The target was a cystatin domain-containing protein from Bilateria.

Target sequence: MMCGGAKPAEPADKETQDLVDLMKPHYEGKSGENCAEFTAISVSKQVVAGMNFFVKVHTGNEKYVHLRIYRPLPNQGDPSLHSFQQNKNKEDPIGFFD

Starting antibody Fv, with heavy and light chains each numbered sequentially: VH: QVQLVQSGAEVKKPGSSVKVSCKASGYTFDDYAIHWVRQAPGQGLEWMGWIVPYKGVTQYNEKFKGRVTITADKSTSTAYMELSSLRSEDTAVYYCARHSDGVLYWGQGTTVTVSS VL: DIQMTQSPSSLSASVGDRVTITCKASQNINNALAWYQQKPGKAPKSLISSASTLQSGVPSRFSGSGSGTDFTLTISSLQPEDFATYFCQQSFGYPYTFGQGTKVEIK

Here is the predicted structure of the unmutated complex.
Amino acid sequence: MMCGGAKPAEPADKETQDLVDLMKPHYEGKSGENCAEFTAISVSKQVVAGMNFFVKVHTGNEKYVHLRIYRPLPNQGDPSLHSFQQNKNKEDPIGFFD
Amino acid sequence: QVQLVQSGAEVKKPGSSVKVSCKASGYTFDDYAIHWVRQAPGQGLEWMGWIVPYKGVTQYNEKFKGRVTITADKSTSTAYMELSSLRSEDTAVYYCARHSDGVLYWGQGTTVTVSS
Amino acid sequence: DIQMTQSPSSLSASVGDRVTITCKASQNINNALAWYQQKPGKAPKSLISSASTLQSGVPSRFSGSGSGTDFTLTISSLQPEDFATYFCQQSFGYPYTFGQGTKVEIK
Repeated sequence: MMCGGAKPAEPADKETQDLVDLMKPHYEGKSGENCAEFTAISVSKQVVAGMNFFVKVHTGNEKYVHLRIYRPLPNQGDPSLHSFQQNKNKEDPIGFFD
Repeated sequence: QVQLVQSGAEVKKPGSSVKVSCKASGYTFDDYAIHWVRQAPGQGLEWMGWIVPYKGVTQYNEKFKGRVTITADKSTSTAYMELSSLRSEDTAVYYCARHSDGVLYWGQGTTVTVSS
Repeated sequence: DIQMTQSPSSLSASVGDRVTITCKASQNINNALAWYQQKPGKAPKSLISSASTLQSGVPSRFSGSGSGTDFTLTISSLQPEDFATYFCQQSFGYPYTFGQGTKVEIK
């Protein structure tokens, strides 16, 4: 349940894209990249105390990153960018990572 | 109640194209992927691709790349799959399916028959 | 492509029998495995998602187990409405692929 791992990946929904949009400036600040686009492609969701989102994001020019975003329960803070993986391929699976 | 209602059966000649429609209701069309899956007579299921209507993001099975185009019209809550350069082996039932939380909710299917 | 191999391809069983269908993936797919039931002339119906999660409205006699490469669908006591073809499907990697199906027939 709480440690049941991330759910199988699925195409990114609007909820995921909205979250990714919020994380764009945080990703750019931490990575030093200036992304031409920031489009959520696929997501693996994990129920925790809140929700973890592991998201494949297209940054333009066939370049992809994976973001790990934490969204706390309501009234327990704002979403945050936990970590990311750069230099991913379109076909790389998305799921749990530290 | 989620509903996916597909266009009617089609009989096509080799070399032509077919465009199958899938009208969605009972949920926010823009927000969820629509998959296209086909099944040849007496055979298993073959995934063709998906679209998420909100931004028009697509993913295709490489087997069909160049022949299949998946689109969505947000104003009518309708997804489309167009398959070109039809061959007899494209004879199949074509399904659309809404993807939510790891589960597919299927349309009724559209039979496409390709024969001379 | 990730190959999904179902066994058996068909089986004959009686009402009340315990039925086990297996699905083997050509590589680790974690828990990204779904099971579908399909009756002649009908669209498939979702039974199990994420290897073991029973879908709403599916009778409790259906269960799924496994992870990694080896997965099982079990029907604990076969009912008349369960005579159908069953498919597994992986959603770990593209293209999504299905097993070739297992036809469950009345004995």

Every complex described here was modelled, so structures and binding outcomes alike are predictions rather than measurements.

The first variant combined heavy A33L with light N31I and was predicted to perform far worse than the starting design. Heavy Ala33 had rested against target Pro11, and light Asn31 against target Pro8, both in one loop. The variant could not be placed reliably. Leucine may have crowded Pro11, but the edits were not tested separately.

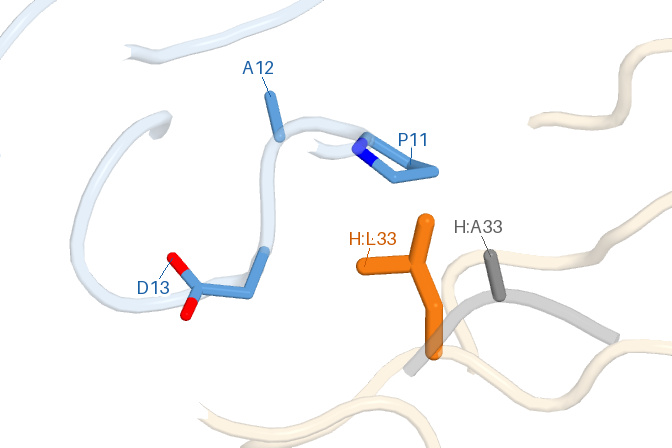
Heavy A33L beside target Pro11, Ala12 and Asp13, with the old side chain gray, the new one orange and target residues blue. In every panel, a dashed line is a polar contact in that particular model; only those that persist from model to model count as bonds in the text.

With heavy V57L and light Y94M in place, predicted binding fell steeply. Heavy Val57 had only grazed the target strand from Thr39 to Ile41, and light Tyr94 had brushed target Glu91. No dependable complex emerged, and such faint contacts did not explain the loss.

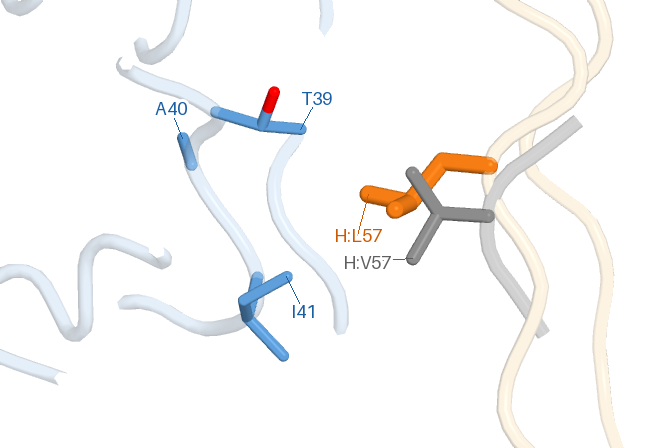
Heavy V57L near target Thr39, Ala40 and Ile41.

Computed binding for heavy W50K with light N31F seemed far weaker than for the working design, still the starting sequence. Heavy Trp50, in CDR-H2, had lain against target Pro11 and Ile41. A flexible, charged lysine would probably cover that nonpolar patch poorly, while phenylalanine added bulk beside target Pro8. The binding arrangement remained uncertain.

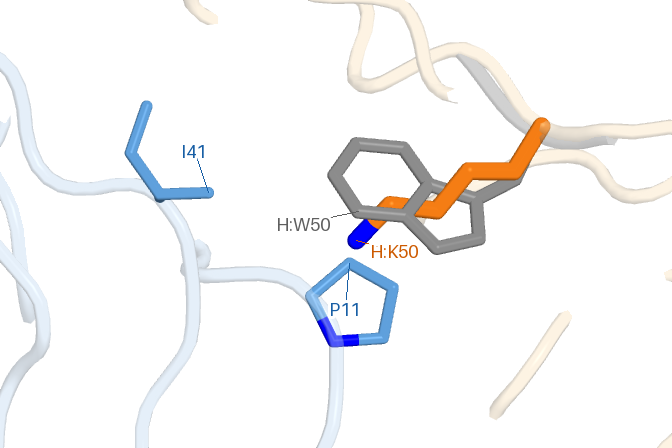
Heavy W50K, overlaid on the earlier pose, with target Pro11 and Ile41.

The prediction for heavy V57L with light N31H was a large loss, with no trustworthy pose. Leucine had now appeared in two losing pairs and might have fitted badly beside the target strand, although a histidine ring next to target Pro8 could also have contributed.

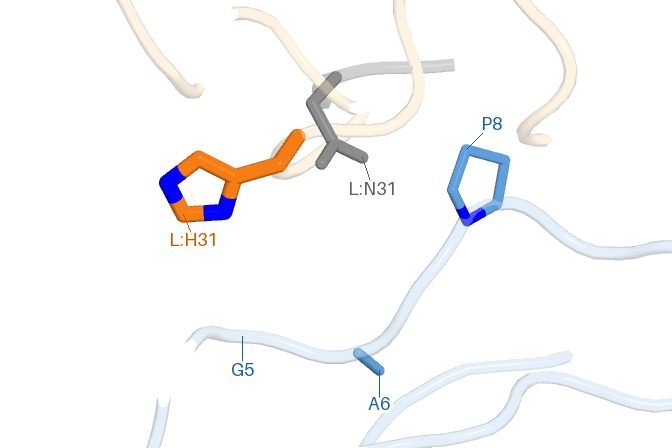
Light N31H near target Gly5, Ala6 and Pro8.

Heavy W50V and heavy Q59H came next, and modelled binding deteriorated sharply. The pair removed the broad ring over target Pro11 and Ile41, along with the glutamine that had hydrogen-bonded to target Glu91. Valine was nonpolar but perhaps too small to replace tryptophan. The new contacts could not be established.

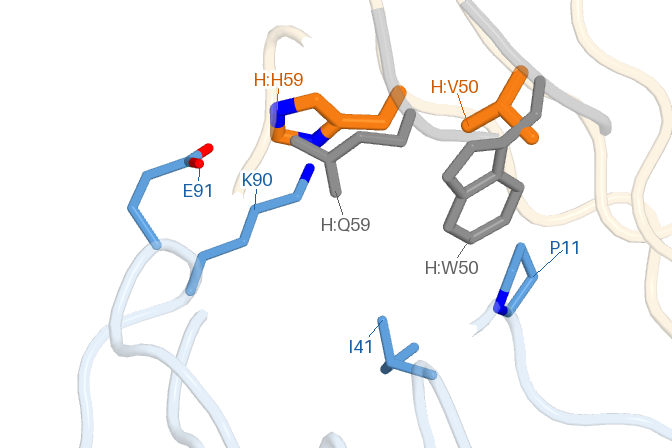
Heavy Q59H and W50V, overlaid on the earlier pose, with target Pro11, Ile41, Lys90 and Glu91.

The variant carrying heavy D101R and light Y94I was predicted to perform about on par with the working design and was not kept. Heavy Asp101, in CDR-H3, had made a backbone hydrogen bond to target Glu10 despite their like charges. Arginine only skimmed Glu10, so relief from repulsion may have offset the lost bond. Light Ile94 made no lasting target contact.

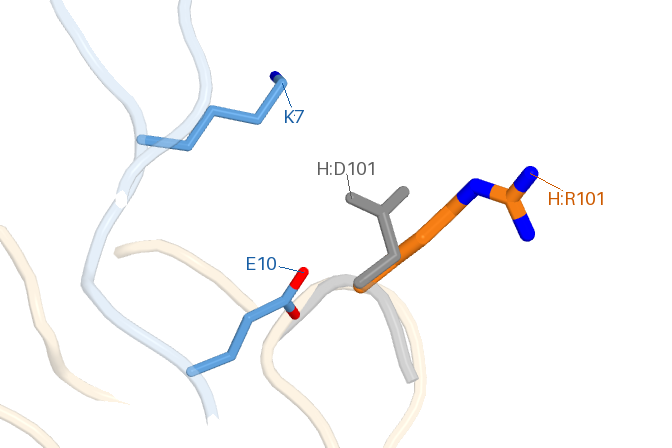
Heavy D101R with target Lys7 and Glu10.

After heavy Y54K and heavy G102I, computed binding dropped a long way, and the pose was unresolved. Heavy Tyr54 had leaned on Lys14 and Gln17 in the target helix, where lysine would bring like charges together. Heavy Gly102 had formed a backbone hydrogen bond to target Glu10, a close approach that branched isoleucine might obstruct.

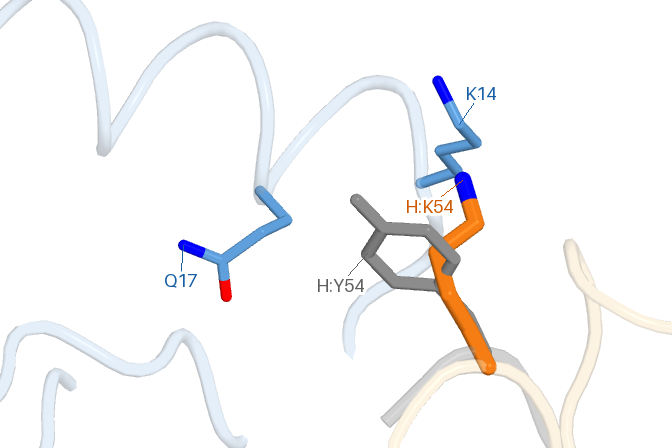
Heavy Y54K, overlaid on the earlier pose, with target Lys14 and Gln17.

Predicted affinity for heavy D31S with light S91G appeared lower than for the working design. Heavy Asp31 had sat against target Lys14, while light Ser91 had lightly touched target Pro8 and Ala9. Glycine may have loosened CDR-L3, but without a reliable complex the cause stayed open.

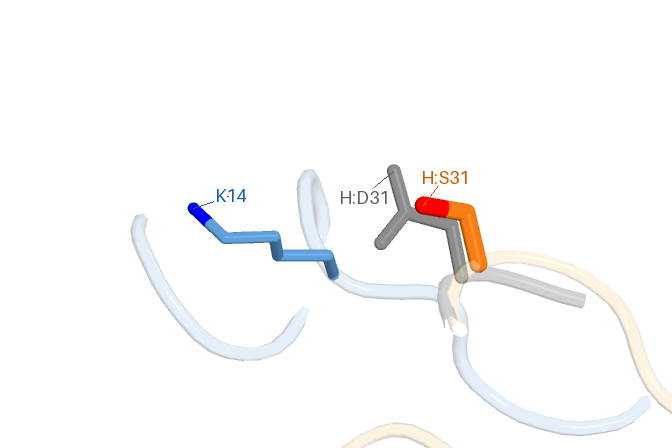
Heavy D31S beside target Lys14.

For heavy D101G with heavy G102R, the computed result was a severe loss. Both original residues had hydrogen-bonded to target Glu10 through the backbone. Moving the glycine and inserting a long side chain could have reshaped CDR-H3, outweighing any attraction between arginine and glutamate. No convincing pose was found.

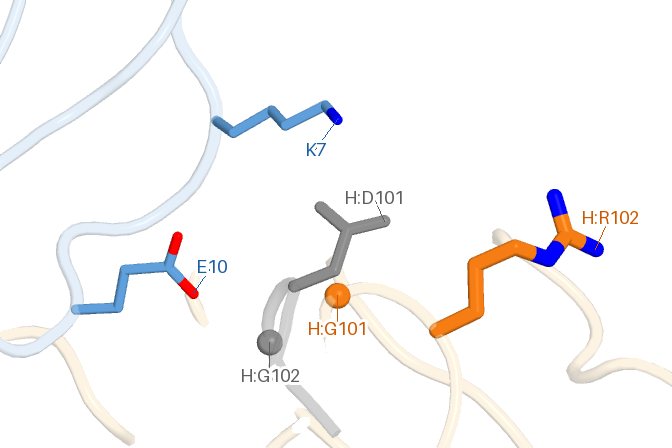
Heavy D101G and G102R, overlaid on the earlier pose, with target Lys7 and Glu10.

Heavy K55R was paired with light S50A, and predicted binding improved. Heavy Arg55 kept the lysine's contact with target Gln17 and added a salt bridge to Asp21 on the same helix, plausibly through its longer reach. Light Ala50 stayed against target Pro8, offering the ring a less polar neighbour than serine. Heavy Asp31 also gained a backbone-to-backbone hydrogen bond with target Lys14. Neither edit could be credited alone, and both entered the working design.

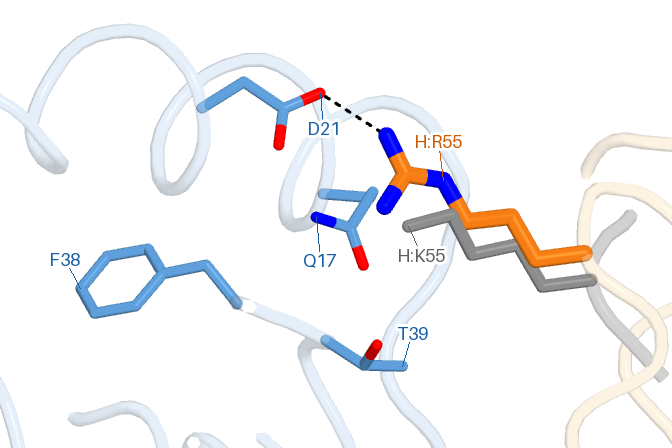
Heavy K55R with target Gln17, Asp21, Phe38 and Thr39.

The heavy D31Y and heavy W50R variant was predicted to perform far worse than this updated design. Tyrosine put a large ring where the binder backbone met target Lys14, and arginine replaced the aromatic surface over target Pro11. Either might have disturbed the fit, which could not be modelled with confidence.

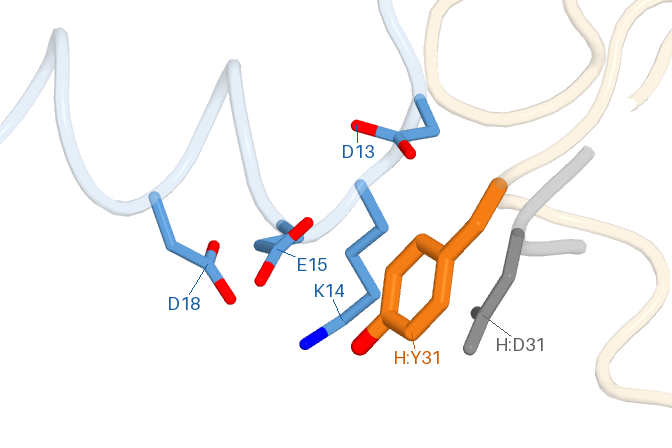
Heavy D31Y, overlaid on the earlier pose, with target Asp13, Lys14, Glu15 and Asp18.

With heavy Y54N and light F92Y, expected binding fell substantially. Heavy Asn54 lost the tyrosine's hold on target Lys14 and Gln17, whereas light Tyr92 still met target Pro93. The backbone hydrogen bonds from heavy Asp31 to Lys14 and from heavy Asp101 to Glu10 disappeared, and new contact between heavy Val57 and target Ile41 did not compensate. Losing the ring at heavy 54 seemed the likelier cause.

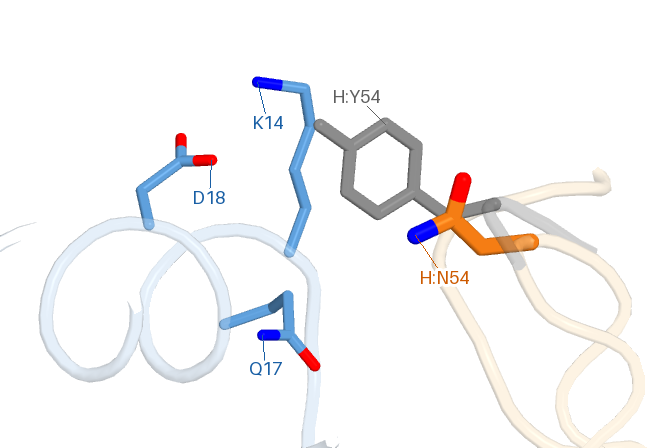
Heavy Y54N with target Lys14, Gln17 and Asp18.

Modelled binding for heavy R55W with light F92Y looked much weaker than for the working design, and the pose was uncertain. Tryptophan could not reproduce the salt bridge to target Asp21. Light F92Y, beside target Pro93, was common to this loss and the previous one, so its added hydroxyl could not be assumed harmless.

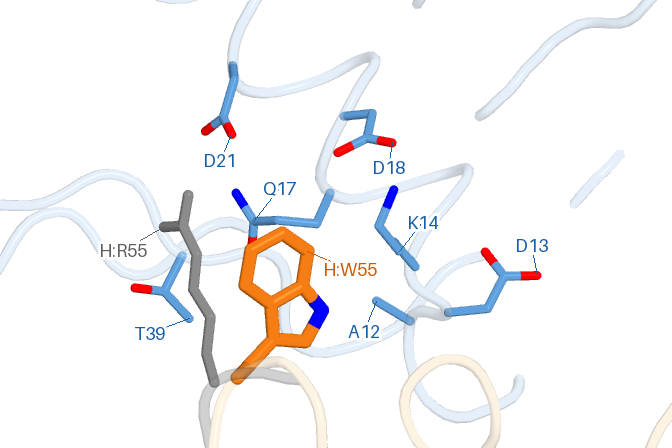
Heavy R55W, overlaid on the earlier pose, with target Lys14, Gln17, Asp18, Asp21 and their neighbours.

The prediction for heavy D101V with light N31D was a large loss, without a credible complex. In the working design, heavy Asp101 formed a salt bridge with target Lys7, which valine could not supply. Aspartate at light 31 also put a charge beside the nonpolar ring of target Pro8, probably an unfavorable match.

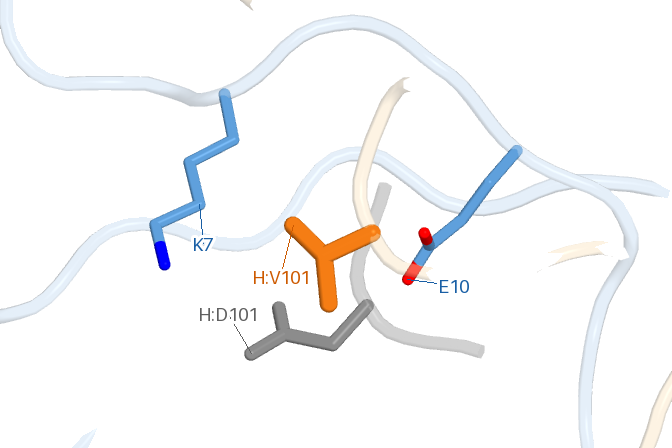
Heavy D101V with target Lys7 and Glu10.

Heavy D31G was combined with light N31V, and computed binding improved over the working design. Heavy Gly31 gave up the aspartate's packing against target Lys14 but kept the backbone hydrogen bond, suggesting that the side chain was dispensable. Light Val31 gave target Pro8 a compact nonpolar partner, and heavy Tyr54 gained a hydrogen bond to target Asp18. Their separate contributions were unknown, and both edits were carried forward.

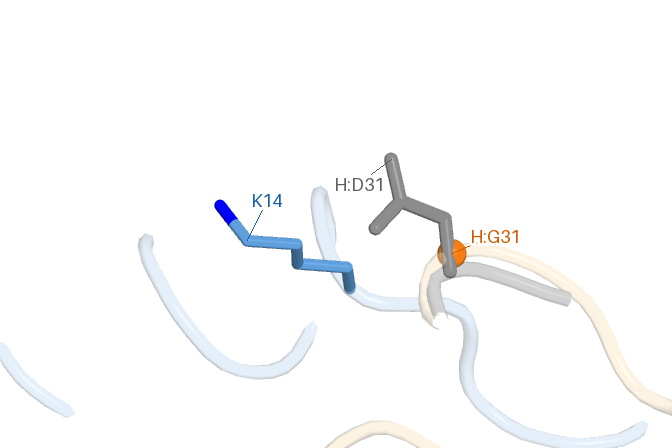
Heavy D31G beside target Lys14.

The variant with heavy W50Y and heavy D101Y was predicted to perform far worse than the working design and had no secure pose. Tyrosine kept an aromatic ring at heavy 50, though a smaller one for covering target Pro11. At heavy 101 it removed the charge that had paired with target Lys7. Either change could have mattered.

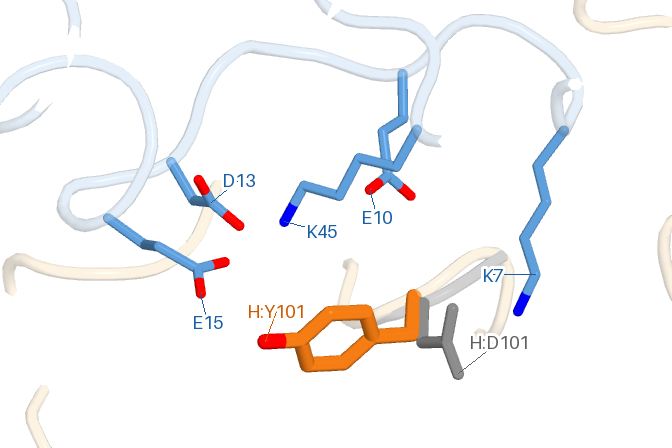
Heavy D101Y with target Lys7, Glu10, Asp13, Glu15 and Lys45.

The best design overall carried heavy D31G and K55R with light N31V and S50A. It had a confidently modelled interface and was predicted to bind far better than the start.

Final sequence: VH: QVQLVQSGAEVKKPGSSVKVSCKASGYTFDGYAIHWVRQAPGQGLEWMGWIVPYRGVTQYNEKFKGRVTITADKSTSTAYMELSSLRSEDTAVYYCARHSDGVLYWGQGTTVTVSS VL: DIQMTQSPSSLSASVGDRVTITCKASQNINVALAWYQQKPGKAPKSLISAASTLQSGVPSRFSGSGSGTDFTLTISSLQPEDFATYFCQQSFGYPYTFGQGTKVEIK

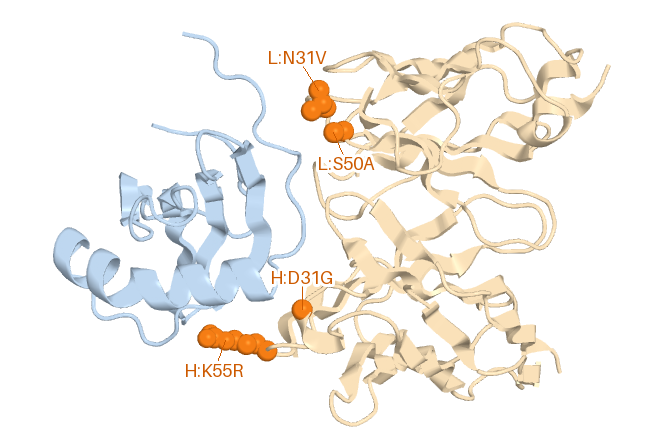
The final complex, with the target pale blue, the binder pale orange and side chains differing from the start as orange spheres.

The predictions favored a binder that gripped the target loop from Lys7 to Pro11 and the helix following it. Target Pro8 suited small nonpolar side chains, supplied by light Val31, Ala32 and Ala50. Target Pro11 was held by heavy Ala33, Trp50 and His99, and target Glu10 made hydrogen bonds with heavy His99 and the backbone of Gly102. Heavy Asp101 paired with target Lys7, although a variant with arginine there had held level.

On the helix, the models favored an aromatic ring with a hydroxyl at heavy 54 for Lys14, Gln17 and Asp18, arginine at heavy 55 for Asp21, and an unobstructed backbone at heavy 31. Light Phe92 added contact with target Pro93.

The predictions argued against replacing heavy Trp50 or Tyr54, enlarging heavy Ala33, Val57 or Gly102, removing the positive charge at heavy 55, and putting bulk or charge at light 31. Because every edit came in a pair, these preferences remained inferences.